Fitting a minibinder to a DUF721 domain

Let's begin with a methionine, the only one in the site we are exploring. It sits on a strand, near a leucine-rich helix and a scattering of arginines. It belongs to our target, a DUF721 domain-containing protein from unclassified Actinomycetota.

Here is the target sequence, which may be one domain of that protein: MSRRGDEPRSLGEVLDGLAGRLRRVDLRTVDEVRSLWTSAVDPVLAEHCRVEMVRDGVLVVTVPSGAFAQRVTDEEASILAVYAVLGARAPRAVRAIVRDHTEGS

And here is the starting design, a helical minibinder of 84 residues: DSDEEFEKELADIFRMLLRLAKILDPEKREMIVEEIREYAKSINIEDIIQLIGRIIEGLVDEEFREDLKDLLRAFRREIRRRRQ

The predicted pose of the binder on its target:
Amino acid sequence: MSRRGDEPRSLGEVLDGLAGRLRRVDLRTVDEVRSLWTSAVDPVLAEHCRVEMVRDGVLVVTVPSGAFAQRVTDEEASILAVYAVLGARAPRAVRAIVRDHTEGS
Amino acid sequence: DSDEEFEKELADIFRMLLRLAKILDPEKREMIVEEIREYAKSINIEDIIQLIGRIIEGLVDEEFREDLKDLLRAFRREIRRRRQ
Repeated sequence: MSRRGDEPRSLGEVLDGLAGRLRRVDLRTVDEVRSLWTSAVDPVLAEHCRVEMVRDGVLVVTVPSGAFAQRVTDEEASILAVYAVLGARAPRAVRAIVRDHTEGS
Repeated sequence: DSDEEFEKELADIFRMLLRLAKILDPEKREMIVEEIREYAKSINIEDIIQLIGRIIEGLVDEEFREDLKDLLRAFRREIRRRRQ
């Protein structure tokens, strides 16, 4: 059975695309990456921001606001210096993603 | 064989969800892993849908969230197709 370009993607096609996106994530270091966060930043950043994983060599961090994003950006070099302990798996950059968590927090 | 193909697709889904669970918080990861193990013993379609939903809620990355929403839509289409 053939498919046209305007047909919905099959389950297998969706799974293949998702697998491809996951290959960009270093799944083996997720726990180490998260455990290092409190060593990489001051307690205020550690409390309000969450490091997620390394994707495409970039440390992904969620932050509650643009002000926190700016602080993470300003501290990129010092953060990366801590993460250098990961050697070949170390991130080369930090990306802050603003995620609104103000609901009842 | 249609049933055999579906079972393979379900296994692929579970394998994918286990990999995605590694991105979640450790507590939620453990919950998801335990649910997958239980569902593998007795597959319930609604439970799989709810499991995917819980993983979506735990993901921060919007691209993965959209991928899982696409997975959920494709899974529902496959279920409808098989009931016909």

All the structures are models, and every verdict on binding is a prediction drawn from them, not a measurement. Each mutant changes the binder and is compared with the baseline, the best design so far.

We start with I23V and V60I. At the end of helix 1, I23 makes a backbone hydrogen bond to target R34, while V60, in a loop, rests against target E52 and T62. Predicted binding is weaker. V23 adds target M53 and I60 adds target R99, so the contacts don't explain the decline.

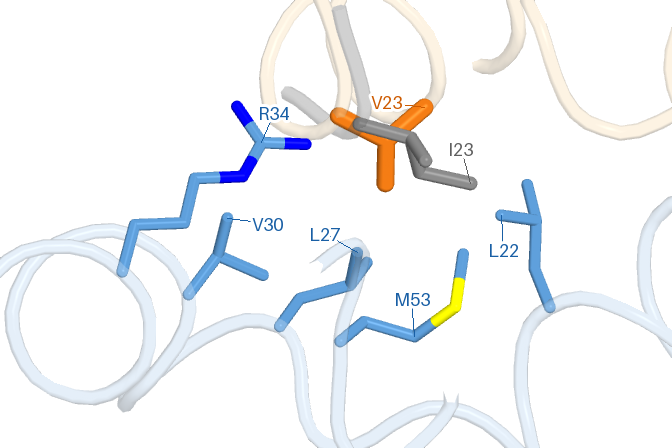
I23V near target L27, R34 and M53, with the old side chain gray, the new one orange and the target's residues blue. Only one of the repeated predictions is pictured each time, with dashes for its possible hydrogen bonds; the text follows the consensus of the predictions, so the two can differ.

Next come R19Q and I23L, both in helix 1, where R19 lies against target L22 and I23 offers its backbone bond. This mutant comes out ahead in the prediction and becomes the baseline. Q19 shifts to target L27, and L23 keeps the bond while reaching target L27 and M53. Leucine branches farther from the backbone than isoleucine and may fit this nonpolar patch better, though either mutation could be responsible.

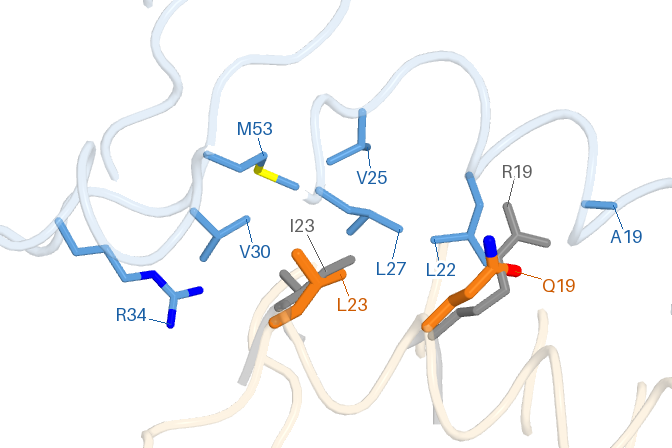
I23L and R19Q with target L22, L27, R34 and M53.

Now take L23M, L24D and E63Y. L23 touches target L27 and M53, L24 has a backbone bond to target R34, and E63, in helix 4, forms a salt bridge with target R21. Predicted affinity decreases sharply, and the binder cannot be placed reliably. Putting a charge where leucine was may be costly, but the mutations aren't separated.

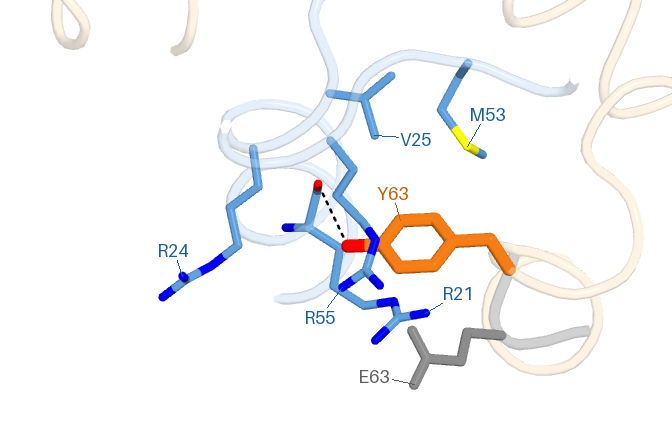
E63Y beside target R21, V25 and R55.

What about E62G with F64Q? In helix 4, E62 has no lasting partner, whereas F64 nestles among target L18, R21, L22 and V25. Predicted binding is far weaker, with no dependable arrangement to inspect. A polar amide is probably a poor substitute for a ring among leucines, and glycine may also loosen the helix.

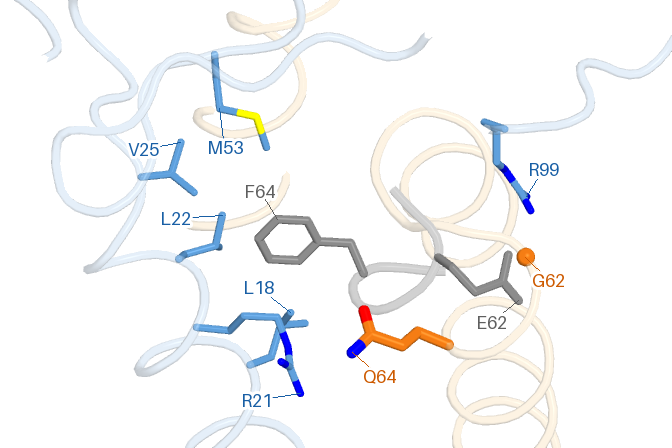
F64Q and E62G with target L18, R21, L22 and V25.

Q19L and E63Y replace the glutamine on target L27 and the glutamate paired with target R21. The prediction hardly moves, so the baseline stays. L19 touches target L22 and L27, while Y63 hydrogen-bonds with target R21 and leans on target V25 and R55. Those gains may be offset by the lost salt bridge and by binder L20 leaving target L18.

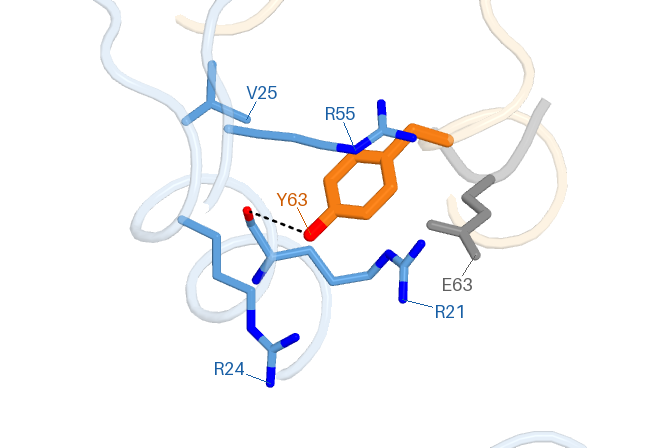
E63Y among target R21, R24, V25 and R55.

Consider K22A, L23M and D67Q. K22 and L23 both meet target L27, and D67 touches target L18 and pairs with target R21. The mutant falls far behind in the prediction, and its placement is uncertain. Both designs with M23 fare badly, but trimming the lysine or neutralizing the aspartate could matter just as much here.

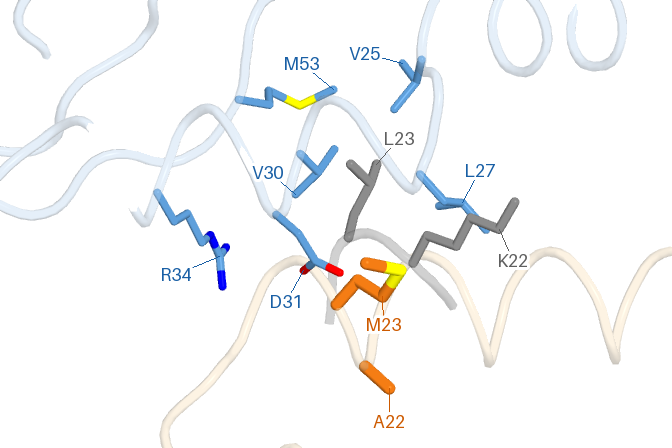
L23M and K22A near target L27, V30 and M53.

Along helix 1 we have E9L, I13A and K22V. E9 lies against target L11, I13 against target L11 and L15, and K22 against target L27. Predicted affinity increases, and all three mutations join the baseline. L9 spans target L11 and L15, A13 only grazes L15, V22 meets target L27 and V30, and binder F6 now reaches target L11. A plausible reading is that nonpolar side chains suit these leucines better than charged ones, although no single mutation can take the credit.

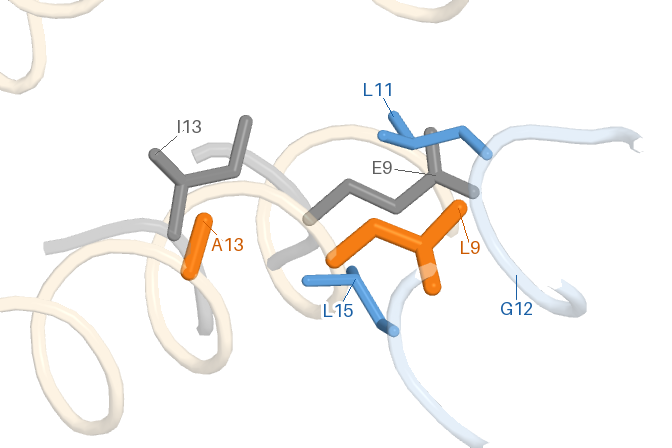
E9L and I13A facing target L11, G12 and L15.

Then come Q19E, L23F and D61A. In this baseline Q19 touches target L22 and L27, L23 touches target L27 and M53, and loop residue D61 pairs with target R55. The mutant comes out behind in the prediction. F23 adds target V30, but E19 loses target L22, and A61 cannot form the salt bridge. Binder D25 also parts from target R50, so lost charge pairs may outweigh the ring's extra reach.

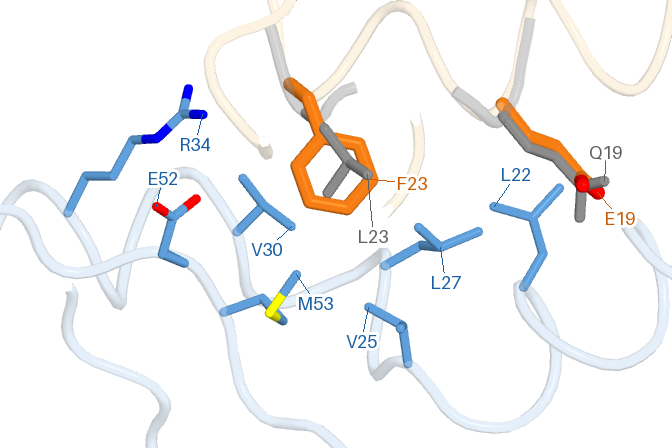
L23F and Q19E with target L22, L27, V30 and M53.

L23I, F64L and D70S alter that same leucine, the ring among the target's leucines, and a helix 4 aspartate that pairs with target R9 and touches target V14. Predicted affinity decreases. I23 retains just its backbone bond, L64 just target R21, and S70 just target V14. Thinner nonpolar packing and the missing salt bridge are both likely contributors.

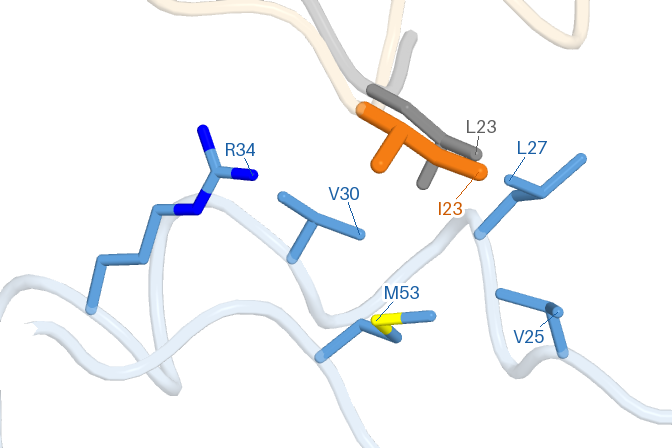
L23I beside target L27, R34 and M53.

Turn to M16H, R37A and Q50R. M16, in helix 1, lies across target L15, L18, A19 and L22; the others, in helices 2 and 3, have no regular target partner. Predicted binding is about the same. H16 keeps all but target L15, suggesting that its ring covers much of the same surface, and A37 and R50 stay out of the interface.

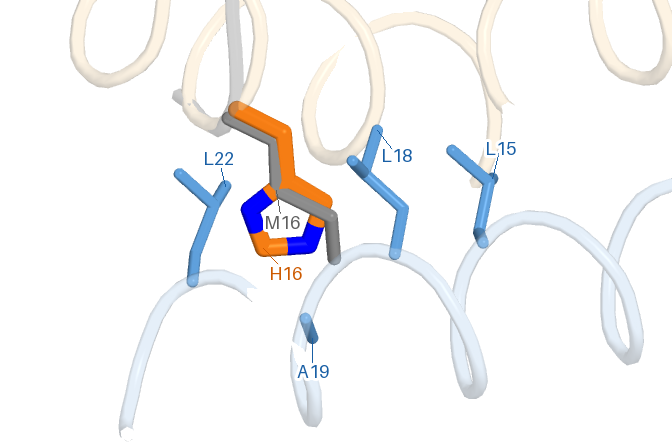
M16H against target L15, L18, A19 and L22.

Here M16H is combined with D12T and E63D. Near the methionine, D12 just brushes target L15, while E63 pairs with target R21. The mutant draws level in the prediction. T12 settles against target L15, H16 keeps the methionine's partners, and D63 preserves the salt bridge, so a shorter acid seems sufficient.

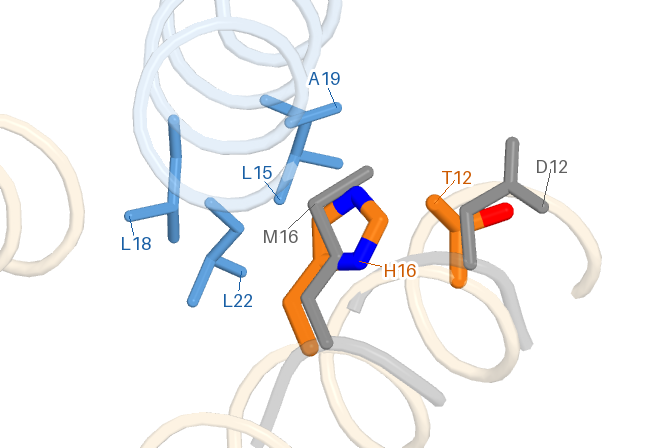
M16H and D12T with target L15, L18, A19 and L22.

Suppose we make L23Y, F64T and A74Q. L23 sits on target L27 and M53, F64 on the patch around target L18 and L22, and A74 on target L11. Predicted affinity drops steeply, and no trustworthy complex emerges. Each mutation brings a polar group to a nonpolar contact, which may be the trouble.

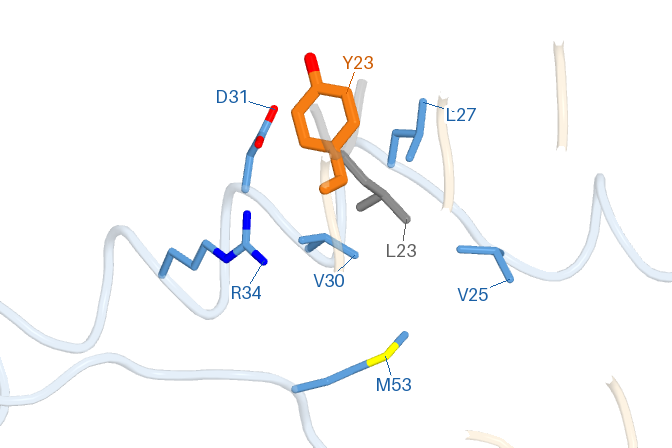
L23Y near target L27, V30, R34 and M53.

Another mutant carries M16H, G58A and D70A. M16 covers the target's leucine-rich helix, G58 in helix 3 has no consistent contact, and D70 pairs with target R9. Predicted affinity is essentially unchanged. H16 loses target L15, and A70 keeps target V14 without the salt bridge. That bridge may be dispensable, or a new one between binder E63 and target R55 may compensate.

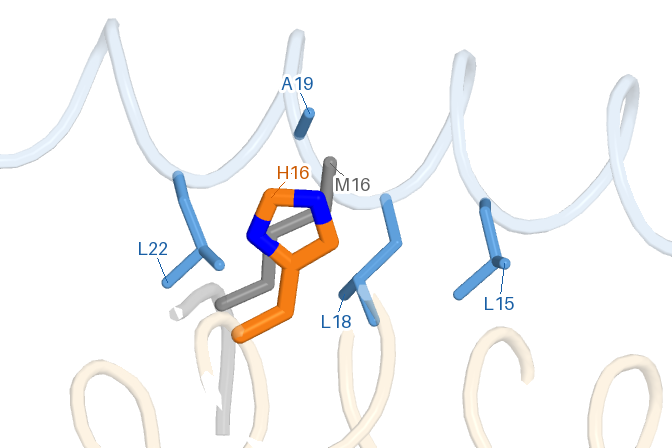
M16H alongside target L15, L18, A19 and L22.

Now pair M16H with L68A. M16 rests on target L18 and its neighbors, while L68, in helix 4, only skims that leucine. The prediction is roughly a tie. H16 gives up target L15 and A68 makes no lasting contact. Small shifts elsewhere may balance out: binder A13 gains target L15, binder F64 gains target M53, and binder L20 loses target L22.

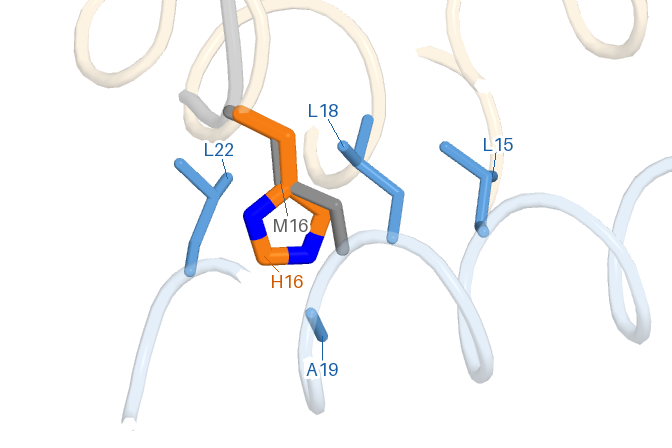
Target L15, L18, A19 and L22 around M16H.

With D12T and M16H alone, we change an aspartate at the fringe of target L15 and the methionine lying over it. Predicted binding holds steady. T12 meets that leucine and H16 retains the methionine's contacts, so the threonine's added packing apparently buys little.

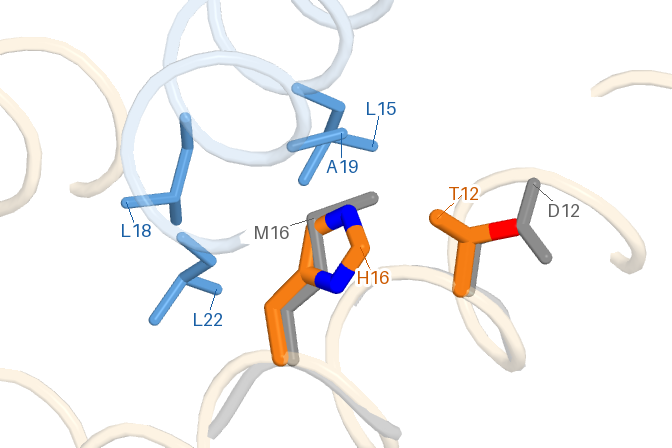
D12T and M16H facing target L15, L18, A19 and L22.

Look next at K8R and F75Y. K8, in helix 1, has no stable partner, and F75, in helix 4, presses on target L11. Predicted binding is much weaker. R8 remains uninvolved and Y75 still touches target L11, so the contacts offer no explanation. One possibility is that the new hydroxyl is buried without a partner.

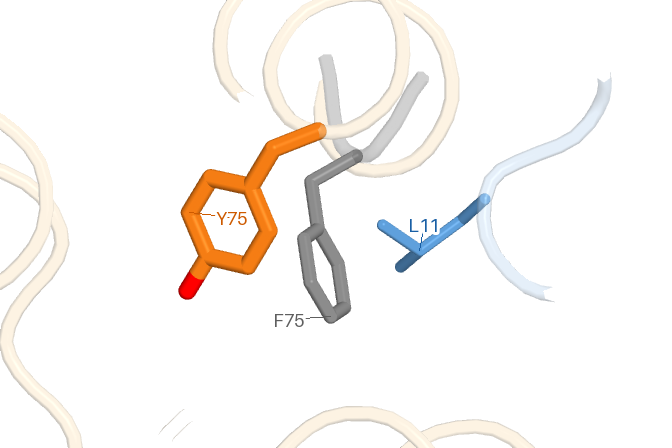
F75Y next to target L11.

V22Y, F64L and D70Q replace the valine on target L27 and V30, the ring by target L18 and L22, and the aspartate paired with target R9. This mutant comes out far behind in the prediction. Y22 and Q70 scarcely reach the old partners, and L64 holds only target R21. Every mutant lacking F64 does worse, which suggests the ring matters, though it is never changed alone.

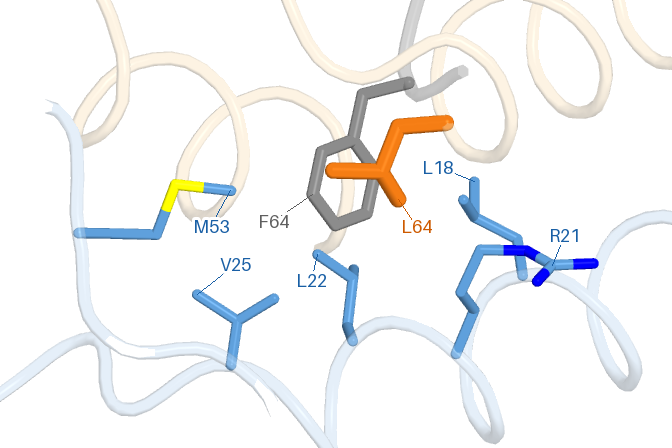
F64L among target L18, R21, L22 and V25.

The best design overall therefore carries E9L, I13A, R19Q, K22V and I23L. Its predicted binding is stronger than the starting design's, and its interface is modeled with confidence.

Here is its sequence: DSDEEFEKLLADAFRMLLQLAVLLDPEKREMIVEEIREYAKSINIEDIIQLIGRIIEGLVDEEFREDLKDLLRAFRREIRRRRQ

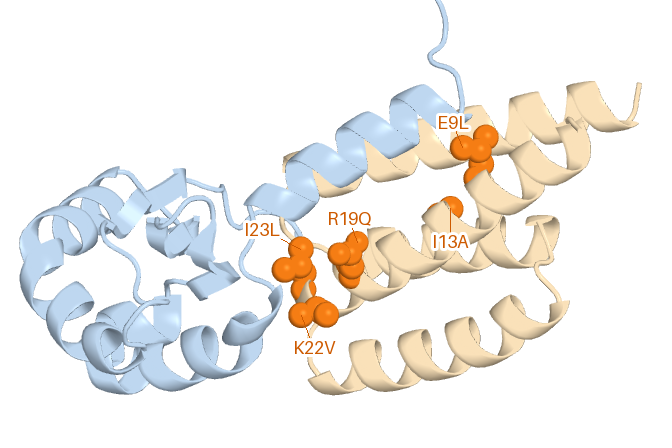
The whole final complex, with the target pale blue, the binder pale orange and the side chains that differ from the start as orange spheres.

So what does this target want? The predictions favor nonpolar coverage of its leucines by binder helices 1 and 4. Binder F6, L9, L71, A74 and F75 cover target L11, V14 and L15. Binder M16, L20 and F64 cover target L18 and L22, and binder V22 and L23 continue across target L27, V30 and M53, our opening methionine. Around that surface, binder acids meet target arginines: D25 with R50, D61 with R55, and E63 and D67 with R21.

Histidine at binder position 16, aspartate or tyrosine at 63 and alanine at 70 appear tolerated, without predicted gain. Since the mutations come in groups, the cautions are inferences: avoid smaller or polar replacements for F64, tyrosine at 22 or 75, a charge at 24, and loss of the acids at 61 and 67. At position 23, the predictions favor keeping leucine.